The target is ferredoxin:thioredoxin reductase from Oceanispirochaeta: MGRKTREDVQLFLEAVSKKQGLILNNDKDHVDSIADGLMEMYNSLGYFNCPCREAWGDRKKDRDIICPCSYCEMDVQEYGQCYCGLFVSEDSQDKELGSIPDRRDDELYP

The starting design is a 63-residue minibinder: DDDYRLRLFRFLYNQFKNQYLRRRRRHHHHHHDRRYFRRRFFRFFRRRGFPDDLIDFFFFLLV

A model of the two together, with the target as the first chain:
Amino acid sequence: MGRKTREDVQLFLEAVSKKQGLILNNDKDHVDSIADGLMEMYNSLGYFNCPCREAWGDRKKDRDIICPCSYCEMDVQEYGQCYCGLFVSEDSQDKELGSIPDRRDDELYP
Amino acid sequence: DDDYRLRLFRFLYNQFKNQYLRRRRRHHHHHHDRRYFRRRFFRFFRRRGFPDDLIDFFFFLLV
């Protein structure tokens, strides 16, 4: 299996942003942190699992938390940020990231 | 740069702890003691590229 570099992850995030109409957080330090996490998840599991959530390590069971997760658009709409803080609403740019409720059903976790 | 990794660890730890505590209450852990929590804690941070000595240090500090 091929490994991913940080540059690969950056290109992936930009493609997600464009395709999904999602706005990347302009806090470069935070985005770099989470992108490092995505790279490590990919190199560990073979897919870009959310680095902020515990994974089964099974692509089918983790499907809803493979970036961009199934919850991202609702969380950005409702809270101004997704769970990892990668994507934000325009109004939430430059705001300090907070902890938001985890929209993923507890029964879907390992 | 070192401060960057510490901030990331703290952010991720809060997310992991909250997820684990919610599941523990709802999923009924049979004998879910320090060893089980430690095992999941290490797996979580290893998958995110943290070296074992750093994970062990934070486990000792926070747990």

The site combines a helical face of the target, running from D29 to L45, with loops carrying C50 to A55, Y83 and C84, and an acidic stretch around D106. The binder's first helix reaches from target S33 across C52 to D106, while its second lies against target M41, L45 and P51 to A55. All structures and binding outcomes here are computer predictions, not measurements.

## Round 1: Q15->K

Binder Q15, in the first helix, rests against target C52 and Y83 and hydrogen bonds to the Y83 backbone. The predicted call on Q15->K is that it enhances binding, so it becomes the current lead.

The lysine keeps both interactions with Y83 but lets go of C52. With no contact gained, the benefit may come from adding positive charge against a largely acidic target.

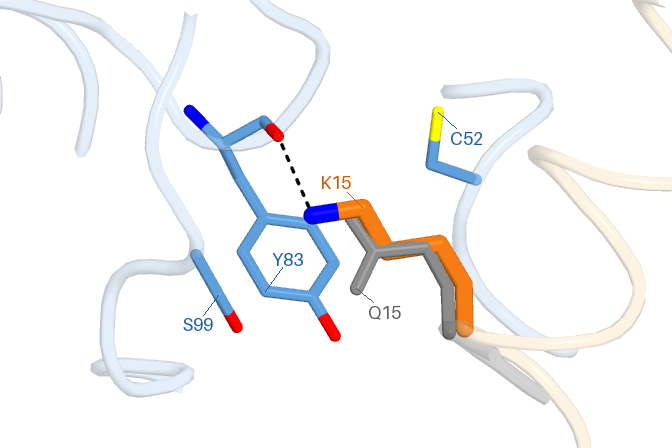
Q15->K beside target C52, Y83 and S99, with the old side chain gray, the new one orange and target residues blue. Throughout, dashed lines are the polar contacts of just the one model drawn; only those that persist from model to model count as bonds in the text.

## Round 2: R5->Y/R22->A/R43->P

These binder arginines all form salt bridges: R5 with target D36, R22 with D102 and D106, and R43 with E54. Compared with the current lead, the variant gives far looser predicted binding and is dropped.

The complex cannot be modelled reliably. Losing those charge pairs could be responsible, as could a proline in the second helix, and their effects cannot be separated.

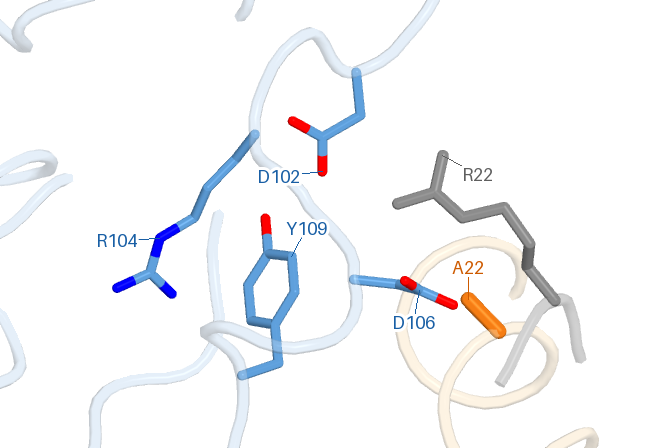
R22->A with target D102, R104, D106 and Y109.

## Round 3: H29->D

Binder H29 sits in the loop after the first helix, with no lasting hold on the target. Computed binding strength for H29->D seems level with the current lead, which stays.

The aspartate finds no partner either, which probably explains why a negative charge is tolerated here.

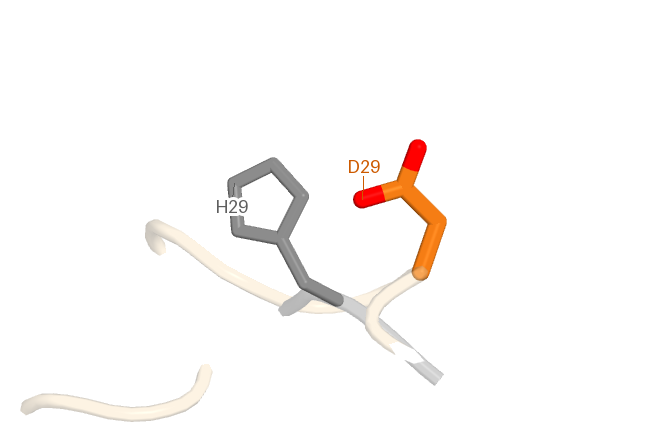
H29->D, with no target residue near enough to draw.

## Round 4: K15->E

Binder K15 lies against target Y83 and hydrogen bonds to its backbone. The K15->E variant is predicted to bind less avidly than the current lead, so lysine stays.

Glutamate hydrogen bonds to Y83 but loses the packing and the backbone bond. Unlike glutamine and lysine, it cannot donate to a backbone carbonyl, and its charge probably suits this target poorly.

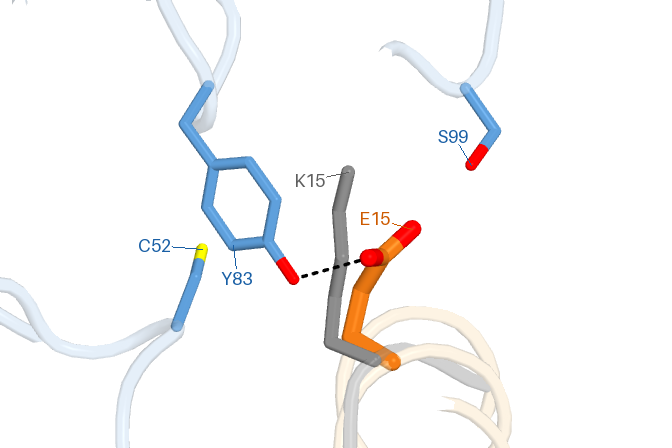
K15->E beside target C52, Y83 and S99.

## Round 5: F11->Y

Binder F11, in the first helix, nestles among target H30, I34, C52 and C84. Of the current lead and the F11->Y variant, neither is the better predicted binder, and phenylalanine is retained.

Tyrosine keeps the packing on H30, I34 and C52, and trades packing on C84 for a hydrogen bond to its backbone. The shared ring likely does the work, with the hydroxyl adding little overall.

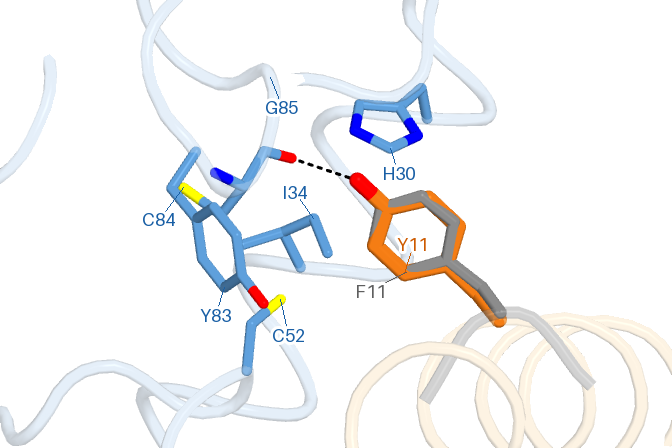
F11->Y among target H30, I34, C52, Y83 and C84.

## Round 6: L12->R/R40->Y/R43->K

Binder L12 contacts target C52 from the first helix, while R40 and R43 pair with target E54 from the second. The prediction is that this combination sharply reduces binding, and it goes no further.

No dependable binding arrangement emerges. Forcing a charge against the nonpolar C52 patch is a plausible cause, but so is disturbing the arginines around E54.

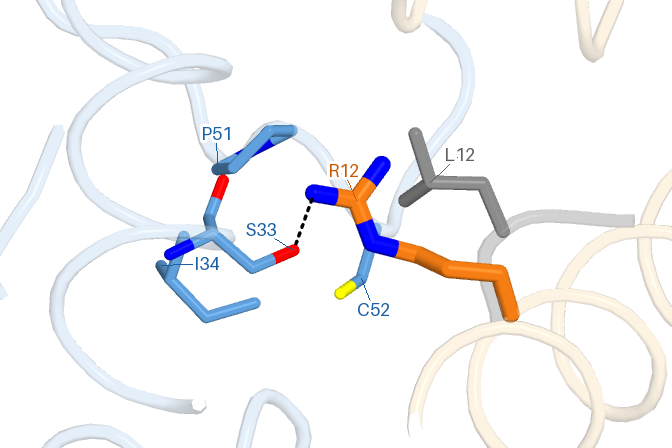
L12->R near target S33, I34, P51 and C52.

## Round 7: F44->D

Binder F44, in the second helix, leans on target E54. Set against the current lead, F44->D produces much looser computed binding and is discarded.

This mutation alone leaves the binder without a trustworthy placement. It likely costs twice, removing a broad packing surface and putting a carboxylate beside that of E54.

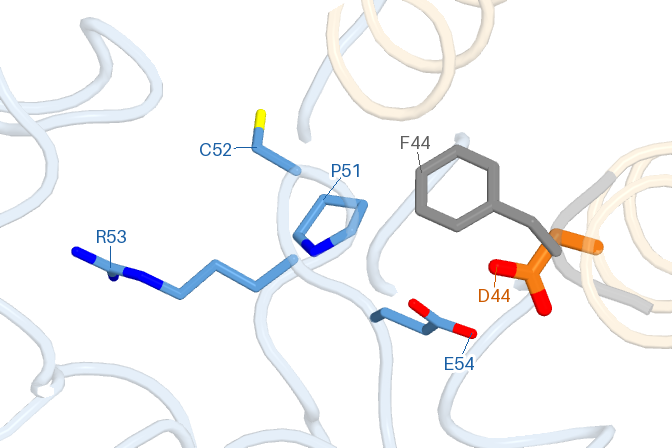
F44->D laid onto the earlier design's pose, with target P51, C52, R53 and E54.

## Round 8: R47->L

Binder R47, late in the second helix, lies along target S44 and L45, with hydrogen bonds to S44 through its own backbone and to the backbone of A55. Predicted binding strength for R47->L seems higher than for the current lead, and the mutation is carried forward.

Leucine keeps the S44 hydrogen bond and the L45 packing. Binder R43 leaves target E54 to take over the A55 backbone, and binder R22 gains bonds to the backbones of target D102 and R104. A nonpolar side chain may suit the L45 surface better, though these rearrangements could also contribute.

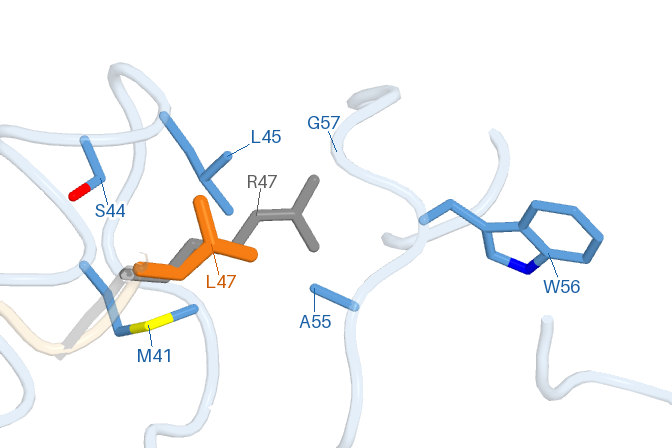
R47->L with target M41, S44, L45, A55 and W56.

## Round 9: Y4->R/Y13->F/F57->R

Binder Y4, near the start of the first helix, packs and hydrogen bonds with target D32. Y13 in the same helix and F57 in the third have no regular partners on the target. The variant is expected to bind more avidly than the current lead and replaces it, bringing all three mutations along.

Binder R4 forms salt bridges with target D32 and D36 and packs against D32 and S33, while F13 and R57 stay off the interface. The new charge pairs are an attractive explanation, but position 4 is not tested alone, and the other mutations could act through the fold or overall charge.

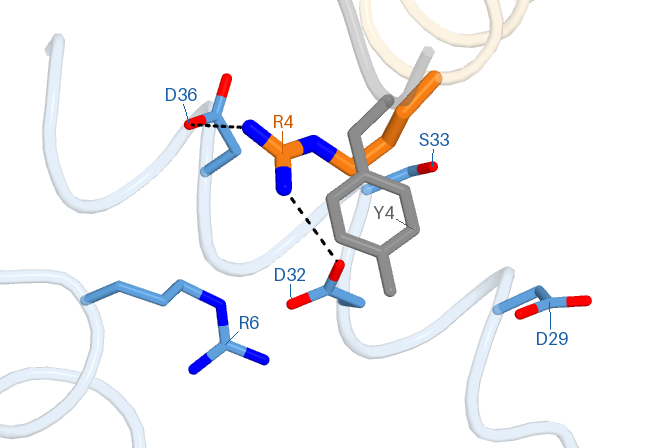
Y4->R with target R6, D29, D32, S33 and D36.

## Round 10: R26->Q

Binder R26, at the far end of the first helix, rests on target D106. Between the current lead and R26->Q, the prediction favors neither, so arginine stays.

Glutamine hydrogen bonds to D106 instead. A neutral polar group seems sufficient at this edge, perhaps because binder R22 also serves the same acidic stretch.

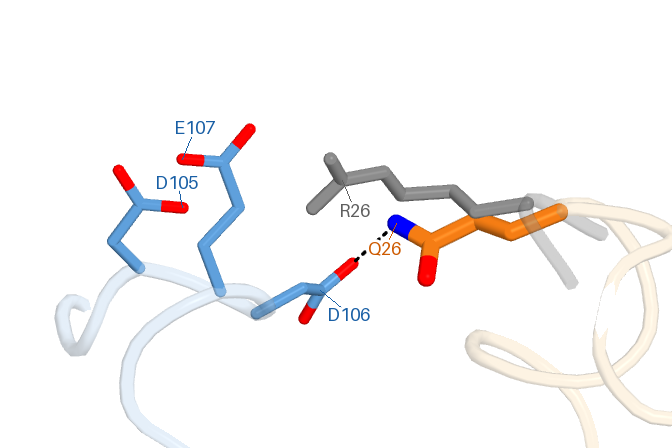
R26->Q beside target D105, D106 and E107.

## Round 11: R7->A

Binder R7, in the first helix, only grazes target D29. The computed call is that R7->A leaves binding about the same, and it is not adopted.

Alanine makes no persistent contact, and the salt bridge from binder R5 to target D36 also disappears. Both interactions seem dispensable in this design.

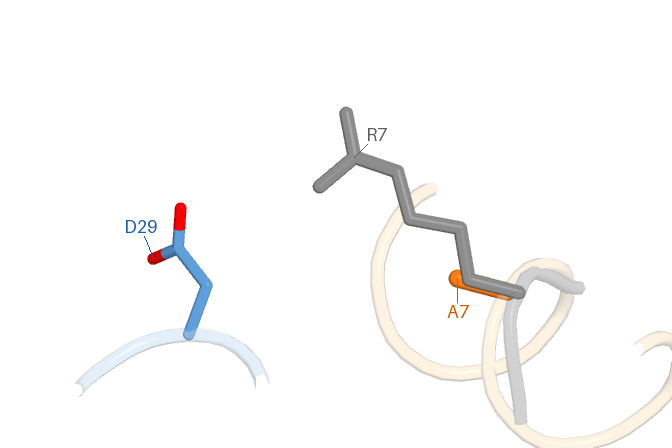
R7->A near target D29.

## Round 12: F37->V

Binder F37 belongs to the second helix and has no stable contact with the target. Compared with the current lead, F37->V produces tighter predicted binding and becomes the new lead.

Valine does not engage the target either, but binder F16 now packs on target E54, and binder R48 gains a hydrogen bond to the backbone of target C50. The smaller side chain may let the helices settle differently, though the contacts do not establish this.

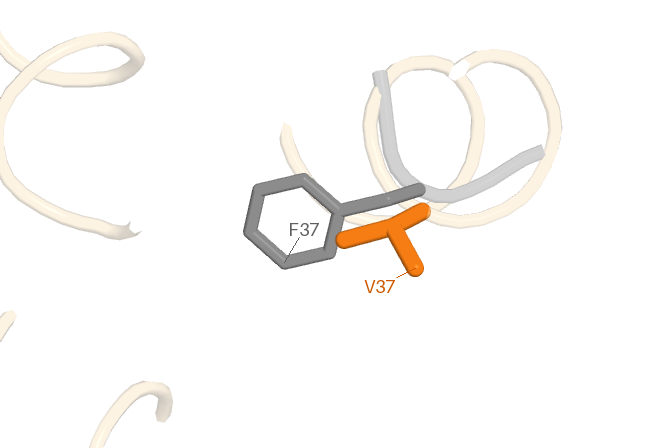
F37->V, with no target residue close enough to show.

## Round 13: Q19->N

Binder Q19, in the first helix, by now just brushes target D102, D106 and Y109. Modelled binding strength for Q19->N seems on a par with the current lead, which is kept.

Asparagine makes similarly faint contact with E54, D102 and Y109, while binder R22 swaps its bond to the D102 backbone for a salt bridge. With so little engagement, shortening the amide probably costs little.

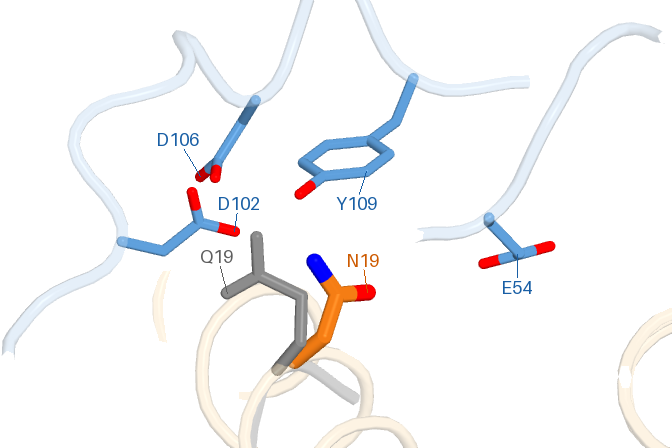
Q19->N with target E54, D102, D106 and Y109.

## Round 14: G49->A

Binder G49, in the loop after the second helix, makes glancing contact with target E40. The G49->A variant is predicted to bind less avidly than the current lead and is set aside.

Alanine has no consistent contact, and the binder sits differently on the target. Glycine can adopt backbone angles that are awkward for alanine, so this turn may need it.

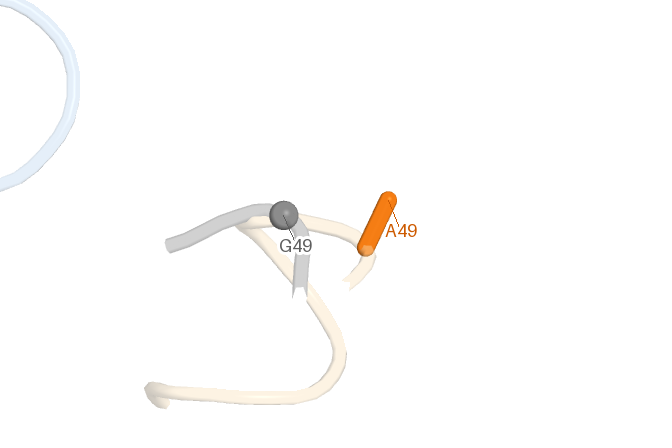
G49->A with the old binder laid onto the new pose and no target residue near enough to draw.

## Round 15: L6->R/L21->E/R35->D

Binder L6 and L21 in the first helix and R35 in the second all lack sustained target contacts. Of the current lead and this variant, neither comes out ahead in predicted binding, so the lead is unchanged.

The replacements also stay clear of the target, which likely explains the tolerance. Binder R4 and R7 gain contacts with target S33, and R7 pairs with target D29, without evident net benefit.

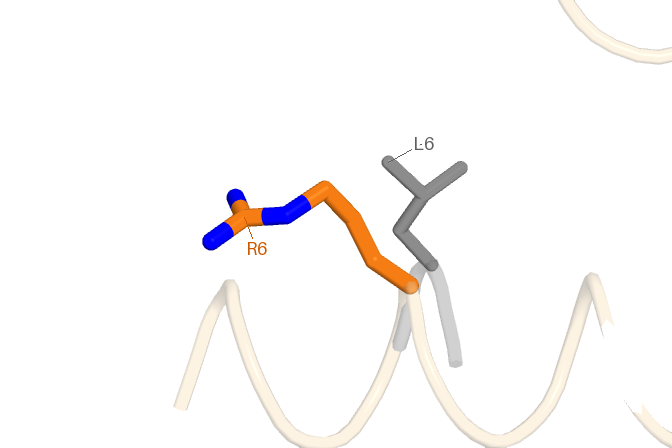
L6->R in the binder, with no target residue within drawing range.

## Round 16: R4->G/L8->D/R23->Y

All three sit in the binder's first helix. R4 lies against target D32 and S33, near the like charge of target R6, while L8 packs on S33 and I34 and R23 forms a salt bridge with E54. The predicted call is reduced binding, and the variant is dropped.

G4 and Y23 lose hold of the target, and D8 hydrogen bonds to S33 in place of the leucine's packing. Lost nonpolar contact, a missing salt bridge and a helix loosened by glycine could each contribute.

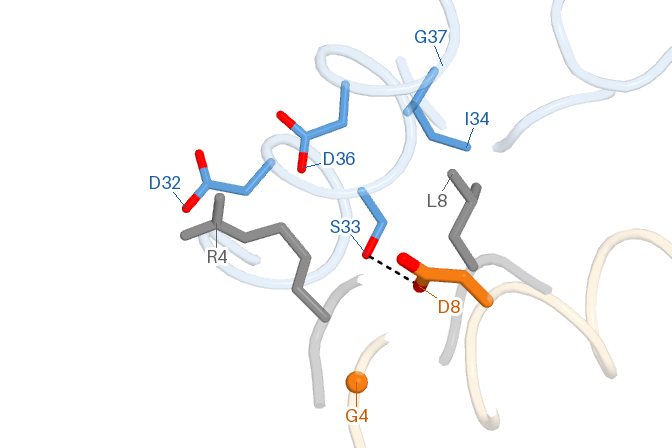
L8->D and R4->G along target D32, S33, I34, D36 and G37.

## Round 17: R48->L

Binder R48, closing the second helix, packs on target M41 and P51 and hydrogen bonds to the backbones of C50, P51 and R53. Relative to the current lead, R48->L produces equivalent predicted binding, and arginine is retained.

Leucine gives up the hydrogen bonds but packs on G37, M41 and P51, while binder L47 gains packing on target S44 and L45. Nonpolar contact apparently makes up for the lost polar network.

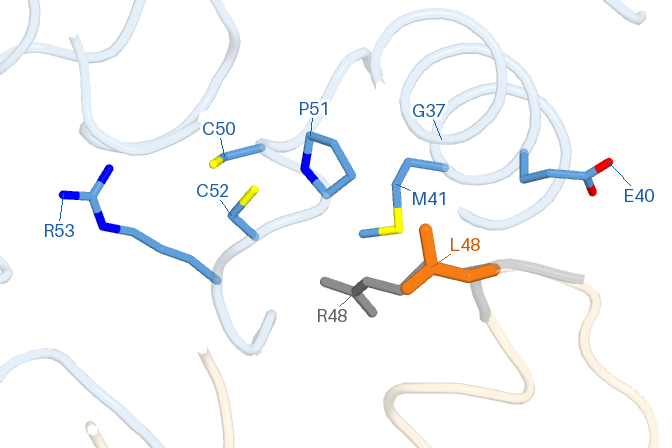
R48->L with target G37, M41, C50, P51 and R53.

## What the target wants

The best design overall is the lead from round 12, carrying Y4->R/Y13->F/Q15->K/F37->V/R47->L/F57->R. It is predicted to bind far better than the start, with a confidently modelled interface.

Its sequence is: DDDRRLRLFRFLFNKFKNQYLRRRRRHHHHHHDRRYVRRRFFRFFRLRGFPDDLIDRFFFLLV

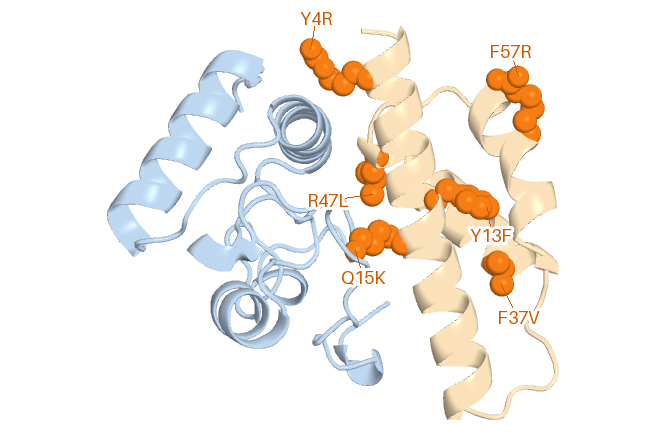
The whole final complex, with the target pale blue, the binder pale orange and side chains that differ from the start as orange spheres.

The predictions favor a nonpolar center ringed by positive charge. Binder L8, F11, L12 and F44 cover target I34, C52 and their surroundings. Position 11 accepts either phenylalanine or tyrosine, and F44 has the clearest individual support, although only aspartate is tried against it. Leucine is preferred to arginine at 47, beside target L45, while either serves at 48, against M41 and P51.

Around that center, the predictions favor lysine at binder position 15, facing the backbone of target Y83. Binder arginines meet the target's acids: R4 and R5 near D32 and D36, R22 at D106, and R23 and R40 at E54. Their contributions are inferred from contacts and combined mutations, whereas R7 and R26 can each be replaced at little predicted cost.

Away from the contact surface, the predictions favor valine over phenylalanine at binder position 37 and keeping glycine at 49. Acids are tolerated at noncontacting positions such as 29, but are best avoided at 15 and 44, as are combinations that strip out the arginines facing the target's acidic patches.